Researcher: The target is a KOW domain-containing protein from a Poribacteria bacterium, possibly just one domain of it: MTEQSRLSIGDEVLIITGADDENTGVLVGSNEDTVNERMLYTVKIENRLWVGPANRVFSTGTTAEDARELLREYEAKQSDELLVQQAQREEEERRLTEAEDVEEAEPTEE

The starting binder is a nanobody: QVQLVESGGGLVQAEGSLRLSCLVSGDISGSYLLGWYRQAPGKQREFVARIFSSGRIRYADSVRGRFTISKDNSKKTLYLQMGSLQPEDTAVYYCRLLTHYSYWGQGTQVTVSS

This is the structural model for those sequences.
């Protein structure tokens, strides 16, 4: 009944590897991907390793159908957050430009 | 550590109504799925309704138009309003939270008599 809130090294996991492709393996590692600001998991599948984003890795109690639905929600939310961040940067840049224009736009000695 | 506690089940006559509640304790943030599933005796557990963190809602065809899922984020509670209940709706109803991990409640019995 009670489960950890996160996956642990050694857990058997479901991995969504493609649109119609999924695998089961053992979680053997995790890394922070600082370039893309996300966690990566390393999963052993038989005699090979798969490395990918954490949002594609689920406990084995999760069906592939449910995992794909949640992955789609995850990806949609990430896209929305990126757009919001871009809009916030553009608004802040606009405010800074307006402040600079007020301070320097009308020199009194011309 | 997330816990799910269902309540609101019971015995009701056909065509009656019940409202199930699921209290979600613990911190849930980011993308998630909250939903209701049910299991009748001798059958596999089946999907009933789900609501995503985005607010998107889905229903099983067998309950569309009769059941309504909703959530109250301030009370951390998921609801299932069940109307026009029939004997075929008799089952143990389970609350579920899916993140990277699947959490299930203990279940609450709903029995619909003819």
């Amino acid at each position: 009944m009670t489960e950890q809130s996160r996956l642990s090294i050694g857990d058997e996991v479901l991995i969504i590897t493609g649109a119609d492709d999924e695998n089961t393996g053992v979680l053997v590692g995790s890394n922070e991907d600082t370039v893309n600001e996300r966690m990566l998991y390393t999963v052993k599948i038989e005699n090979r390793l798969w490395v990918g984003p954490a949002n594609r890795v689920f406990s084995t109690g999760t069906t592939a159908e449910d995992a794909r639905e949640l992955l789609r929600e995850y990806e949609a939310k990430q896209s929305d957050e990126l757009l919001v961040q871009q809009a916030q940067r553009e608004e802040e840049e606009r405010r800074l430009t307006e402040a600079e224009d007020v301070e320097e736009a009308e020199p009194t000695e011309e | 550590q997330v816990q799910l506690v269902e309540s609101g089940g019971g015995l009701v006559q056909a065509e009656g109504s019940l409202r199930l509640s699921c209290l979600v304790s613990g911190d849930i943030s980011g993308s998630y799925l909250l939903g209701w599933y049910r299991q009748a005796p001798g059958k596999q557990r089946e999907f009933v309704a789900r609501i995503f963190s985005s607010g998107r809602i889905r229903y099983a065809d067998s309950v569309r138009g009769r059941f309504t899922i909703s959530k109250d984020n301030s009370k951390k509670t998921l609801y299932l309003q069940m109307g026009s209940l029939q004997p075929e709706d008799t089952a143990v109803y389970y609350c579920r939270l899916l993140t990277h991990y699947s959490y299930w409640g203990q279940g609450t019995q709903v029995t619909v008599s003819s």

How does it sit?

Modeller: The prediction cannot place it reliably on the target. Every structure and outcome here is a computer model's judgement, with no laboratory measurement behind it. Numbering runs sequentially along each chain, without an antibody scheme.

Researcher: What does Y101V do, in the binder's CDR3 loop?

Modeller: It ranks about the same, so the start remains the baseline. Neither the aromatic tyrosine nor the smaller valine gives a dependable placement, which leaves no contacts to compare.

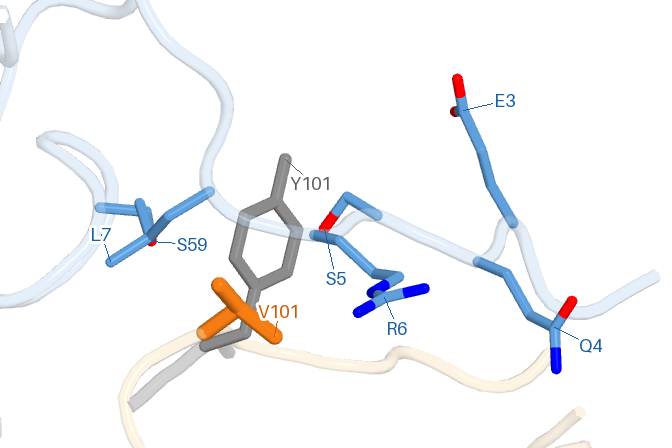
Y101V near target residues Ser5, Arg6, Leu7 and Ser59, with the old side chain gray, the new one orange and the target's residues blue. Only one of the repeated predictions is pictured each time, with dashes for its possible hydrogen bonds; the text counts only contacts that most of the models share.

Researcher: And Y101W/S102I, two bulkier side chains in that loop?

Modeller: That mutant underperforms in silico and is dropped. Its placement is also uncertain, so contacts cannot explain the decline.

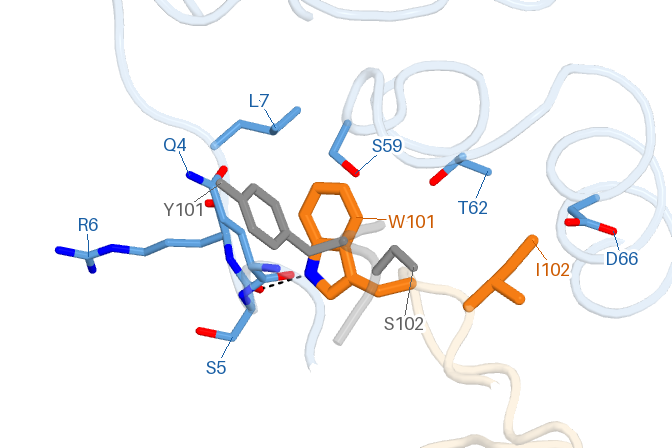
Y101W/S102I with target residues Arg6, Leu7, Ser59 and Thr62.

Researcher: What about R58K in CDR2?

Modeller: The ranking holds level, and the baseline stays. Lysine keeps the positive charge and forms a salt bridge with Glu69 on a target helix, but that brings no overall advantage.

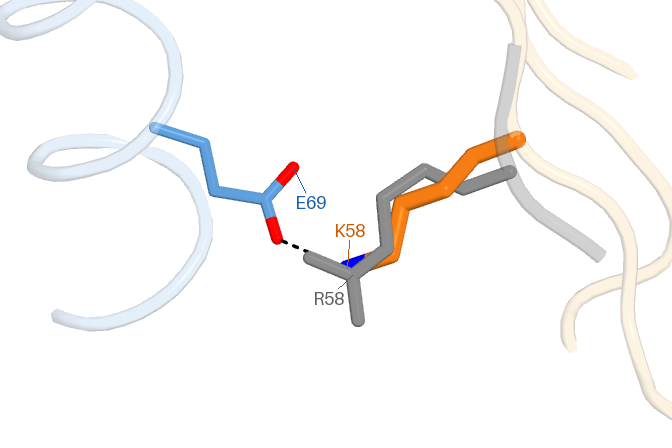
R58K beside target Glu69.

Researcher: How does F52L/H100N fare, spanning CDR2 and CDR3?

Modeller: It ranks better and becomes the baseline. Where neither old residue had a reliable position, binder Leu52 now rests against Glu69 and Glu73 on the target helix. Binder Asn100 hydrogen-bonds to the backbone of target Ala54 and Val57, while its own backbone pairs with target Ser59, in a strand. Leucine can cover the carbon stems of glutamates, and an amide suits exposed backbone groups. Either edit, or both, could account for the gain.

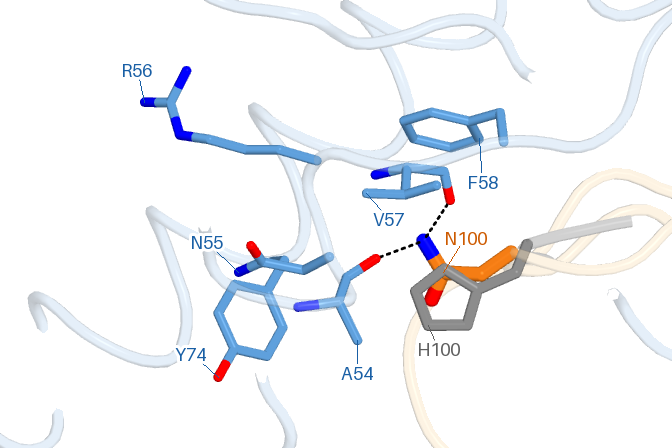
H100N among target residues Ala54, Asn55, Val57 and Phe58.

Researcher: What happens with R50P/Y103D, in the same two loops?

Modeller: It ranks far worse and is discarded. Binder Arg50 had a salt bridge with target Glu69, and binder Tyr103 grazed target Arg6. Now the whole placement is uncertain. Proline removes a charge partner and may distort the backbone, while aspartate adds negative charge against an acidic target. Their effects cannot be separated.

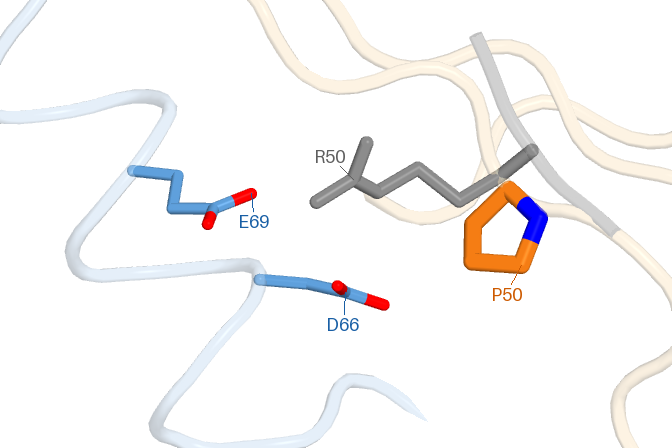
R50P near target Asp66 and Glu69, with the mutant laid onto the earlier design's pose.

Researcher: What does G30F do in CDR1?

Modeller: It ties with the baseline and is not kept. The ring only brushes target Lys77, as glycine did. Elsewhere, binder Leu4 gains a backbone hydrogen bond to target Thr2, while binder Ser31 loses its bond to the backbone of target Tyr74.

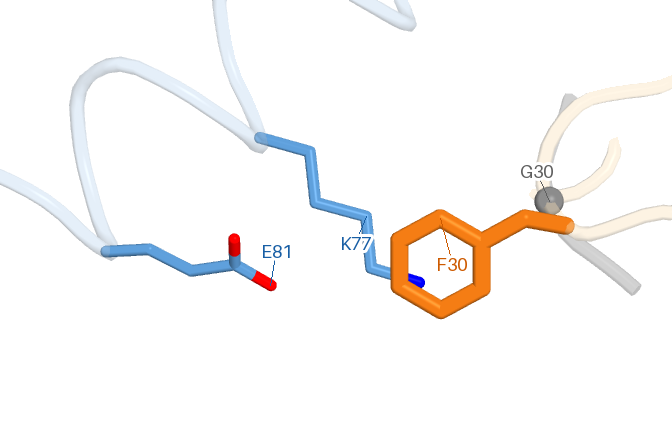
G30F near target Lys77 and Glu81.

Researcher: And S54N/L98F, in CDR2 and CDR3?

Modeller: This mutant underperforms by a wide margin, so the baseline stands. Binder Ser54 hydrogen-bonded to target Glu73, and binder Leu98 nestled against target Thr62, Asp66 and Leu70. With both enlarged, no dependable binding mode is predicted. Asparagine may not fit where the short hydroxyl did, or the rigid ring may crowd its site.

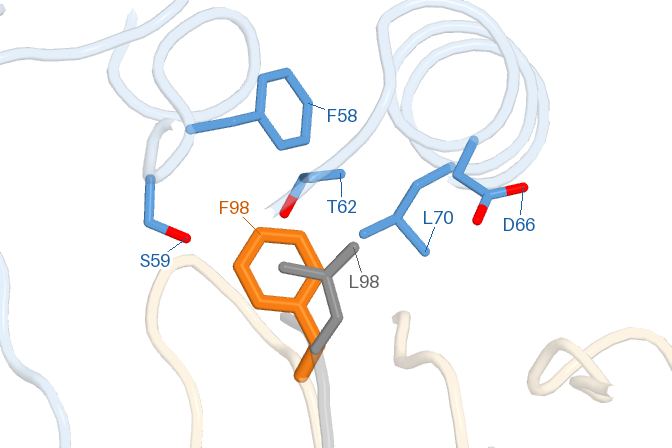
L98F among target residues Phe58, Thr62, Asp66 and Leu70.

Researcher: How about S31N in CDR1?

Modeller: The ranking is essentially unchanged, and serine stays. It lay against target Glu73 and hydrogen-bonded to the backbone of target Tyr74. Asparagine gives up that bond but leans on both residues, apparently an even trade.

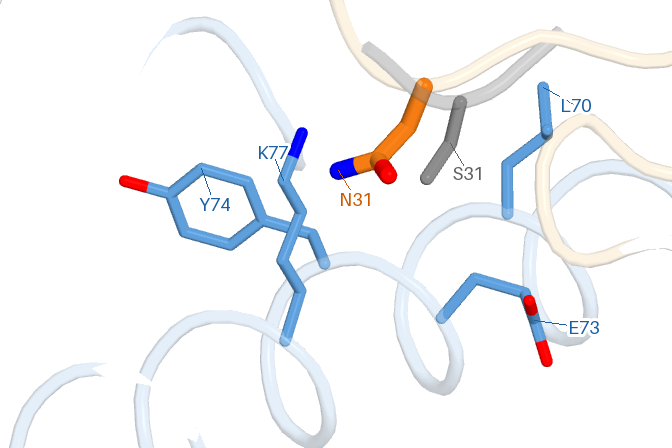
S31N beside target Leu70, Glu73, Tyr74 and Lys77.

Researcher: What does L98M do in CDR3?

Modeller: It comes out level, so leucine is retained. Methionine keeps the contacts with target Thr62, Asp66 and Leu70 and also reaches target Phe58, although binder Ser31 loses its hydrogen bond to target Tyr74. The site seems to accept a flexible hydrophobic chain without rewarding the extra reach.

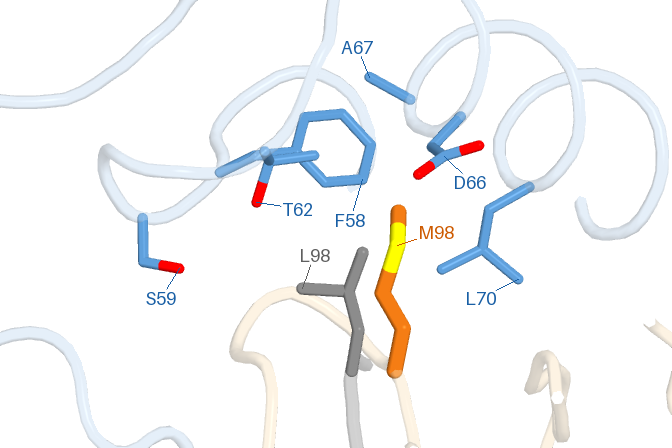
L98M among target residues Phe58, Thr62, Asp66 and Leu70.

Researcher: What about Y101V/S102I on this baseline?

Modeller: The pair outperforms it in silico and is carried forward. Binder Tyr101 lay against target Arg6 and Leu7, and valine keeps those while adding target Ser5 and Ser59. Binder Ser102 only skimmed target Ser59, whereas isoleucine settles on target Gly61, whose lack of a side chain permits a close approach. Binder Arg56 also gains a salt bridge with target Glu73, and binder Gln106 meets target Met1.

Compact branched residues may let CDR3 lie closer. Both edits appeared earlier without benefit, but in designs with no reliable placement, so those results cannot divide the credit.

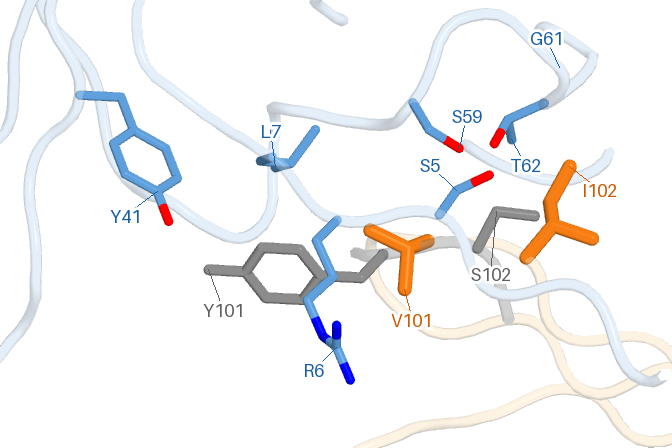
Y101V/S102I with target residues Ser5, Arg6, Leu7, Ser59 and Gly61.

Researcher: And I102P?

Modeller: Proline ranks worse, so isoleucine stays. The packing against target Gly61 gives way to glancing contacts with target Gln4 and Ser59. Proline probably lacks the reach to cover that patch, and may also constrain the loop awkwardly.

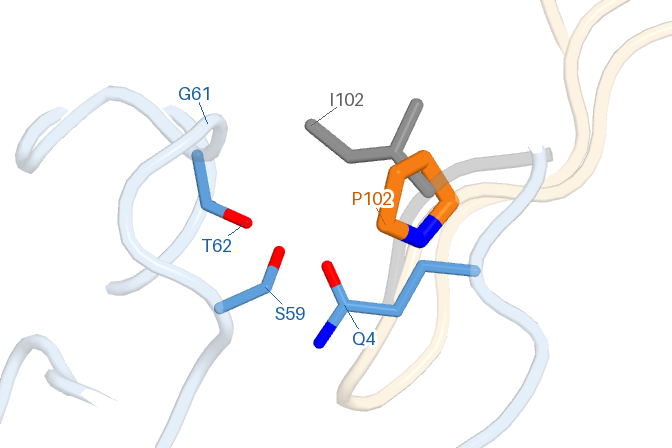
I102P near target Gln4, Ser59, Gly61 and Thr62.

Researcher: What does S31P do in CDR1?

Modeller: It ranks better and is the new baseline. Serine's hydrogen bond to the backbone of target Tyr74 is replaced by a ring lying against target Glu73, Tyr74 and Lys77. Farther away, binder Tyr103 packs against target Ser5 and bonds to its backbone, and binder Trp104 replaces Gln106 against target Met1.

This is a lone edit, so proline earns the credit. Asparagine also traded the bond for packing and only tied, which suggests that proline's compact nonpolar shape or its stiffening of the loop matters.

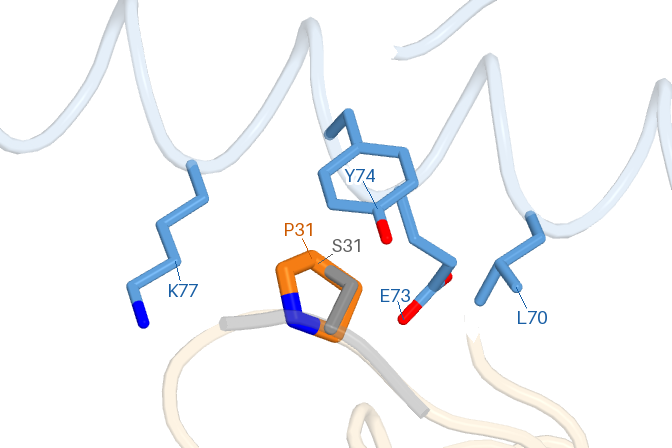
S31P beside target Leu70, Glu73, Tyr74 and Lys77.

Researcher: How does P31F/Y32V compare, in the same loop?

Modeller: It underperforms and is set aside. Binder Phe31 meets target Glu73, Tyr74 and Lys77 as proline did, and binder Val32, like the tyrosine, scarcely reaches target Leu70. The contacts don't explain the drop, though a change in loop shape or rigidity might.

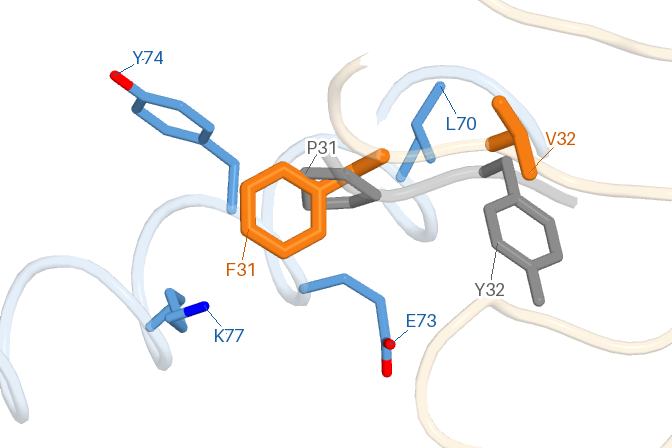
P31F/Y32V with target Leu70, Glu73, Tyr74 and Lys77.

Researcher: What about R58N/N100L, in CDR2 and CDR3?

Modeller: That ranks far worse, leaving the baseline in place. Binder Arg58 had a salt bridge with target Glu65, while neutral asparagine finds no lasting partner. Binder Leu100 keeps the backbone pairing with target Ser59 and touches target Tyr74, but its side chain cannot bond to target Ala54 and Val57. Target Met1 also switches from binder Trp104 to Gln106. The lost polar contacts plausibly explain the fall, in unknown proportions.

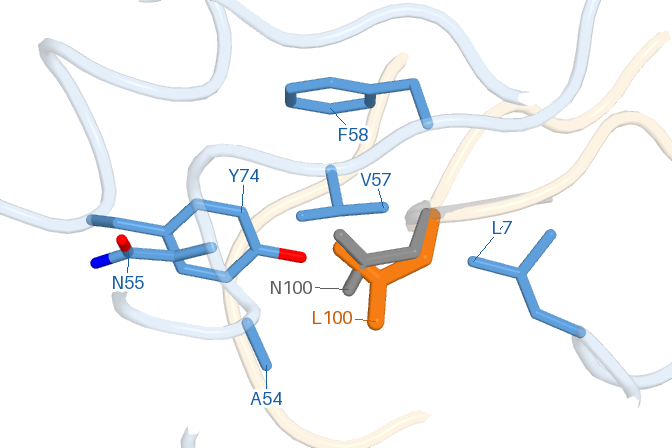
N100L among target residues Ala54, Asn55, Val57 and Tyr74.

Researcher: And G30D/V101M, in CDR1 and CDR3?

Modeller: The mutant ranks worse and is not adopted. Binder Asp30 forms a salt bridge and a backbone hydrogen bond with target Lys77, which glycine hardly reached. Binder Met101 keeps valine's contacts with target Arg6 and Leu7 but loses target Ser59. Binder Tyr103 and Trp104 also stop packing against target Ser5 and Met1, respectively. The longer methionine may unsettle CDR3, or aspartate may suit the acidic helix poorly despite its new partner.

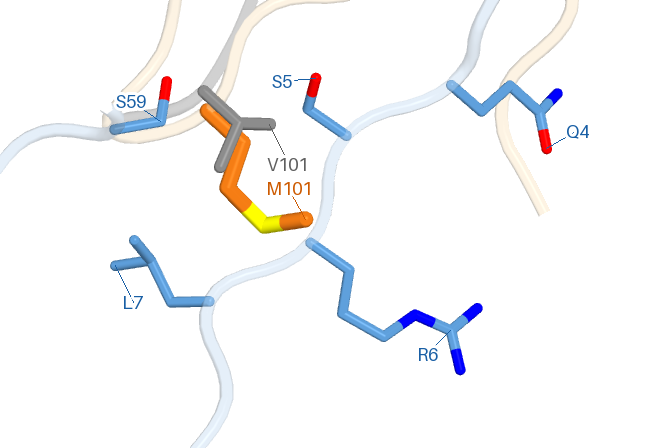
V101M near target Ser5, Arg6, Leu7 and Ser59.

Researcher: What does G30F/R58K do now?

Modeller: It outperforms the baseline in silico and replaces it. Binder Phe30 lies against target Glu73 and Lys77, beyond glycine's faint touch on the latter, and binder Lys58 preserves arginine's salt bridge with target Glu65. Binder Pro31 gains target Leu70, while binder Tyr103 and Trp104 lose their packing on target Ser5 and Met1.

Each edit alone only tied on an earlier baseline. Proline next door may now position the ring over those long side chains, but that is an inference, and neither edit is isolated here.

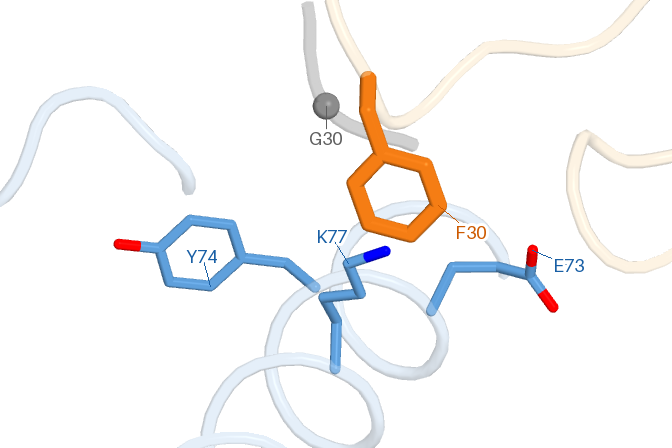
G30F beside target Glu73, Tyr74 and Lys77.

Researcher: How about R56P/N100T, in CDR2 and CDR3?

Modeller: It ranks worse, so both edits are dropped. Binder Arg56 formed salt bridges with target Glu69 and Glu73 and lay against target Arg72 despite their like charges. Proline merely grazes target Glu73. Binder Thr100 retains the backbone pairing with target Ser59 but loses the bonds to target Ala54 and Val57, perhaps because its hydroxyl reaches less far than the amide. Either loss could matter.

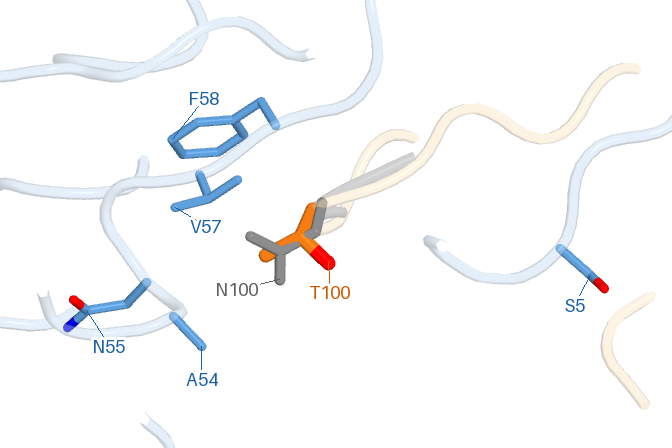
N100T among target residues Ala54, Asn55, Val57 and Phe58.

Researcher: Which design is best overall?

Modeller: The one carrying G30F/S31P/F52L/R58K/H100N/Y101V/S102I. It ranks far better than the start, and its predicted interface is well defined.

Its sequence is: QVQLVESGGGLVQAEGSLRLSCLVSGDISFPYLLGWYRQAPGKQREFVARILSSGRIKYADSVRGRFTISKDNSKKTLYLQMGSLQPEDTAVYYCRLLTNVIYWGQGTQVTVSS

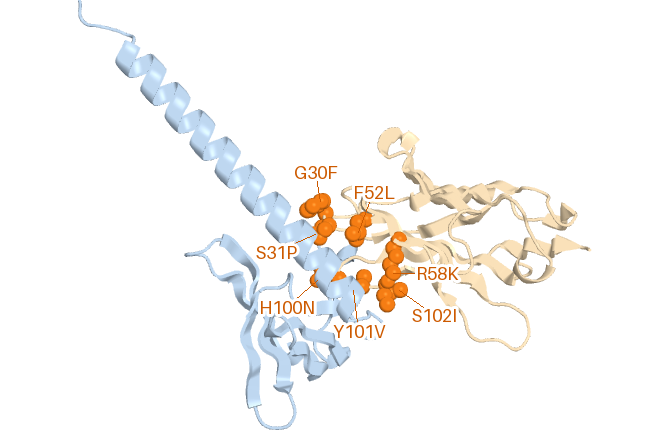
The whole final complex, with the target pale blue, the binder pale orange and side chains that differ from the start as orange spheres.

Researcher: So what does this target want from a binder?

Modeller: The predictions favor positive charge along its acidic helix. Binder Lys58 pairs with target Glu65, binder Arg96 with target Asp66, binder Arg50 with target Glu69, and binder Arg56 with target Glu69 and Glu73. The small, polar binder residues Ser53 and Ser54 hydrogen-bond to that same Glu73.

They also favor nonpolar cover for the helix, from binder Phe30, Pro31, Leu33 and Leu52, with leucine or methionine at binder position 98. Beside the target's strand, the preferred CDR3 has Asn100 to bond with exposed backbone, compact Val101 against target Arg6, Leu7 and Ser59, and Ile102 over target Gly61.

Avoid proline at binder position 102. More tentatively, since these edits came in pairs, avoid removing CDR2's positive charges, replacing Asn100 or Pro31, enlarging Ser54 or Val101, putting a ring at 98, or adding aspartate at 30 or 103. A new contact does not guarantee a better ranking, and edits that tie on one baseline may be favored together on another.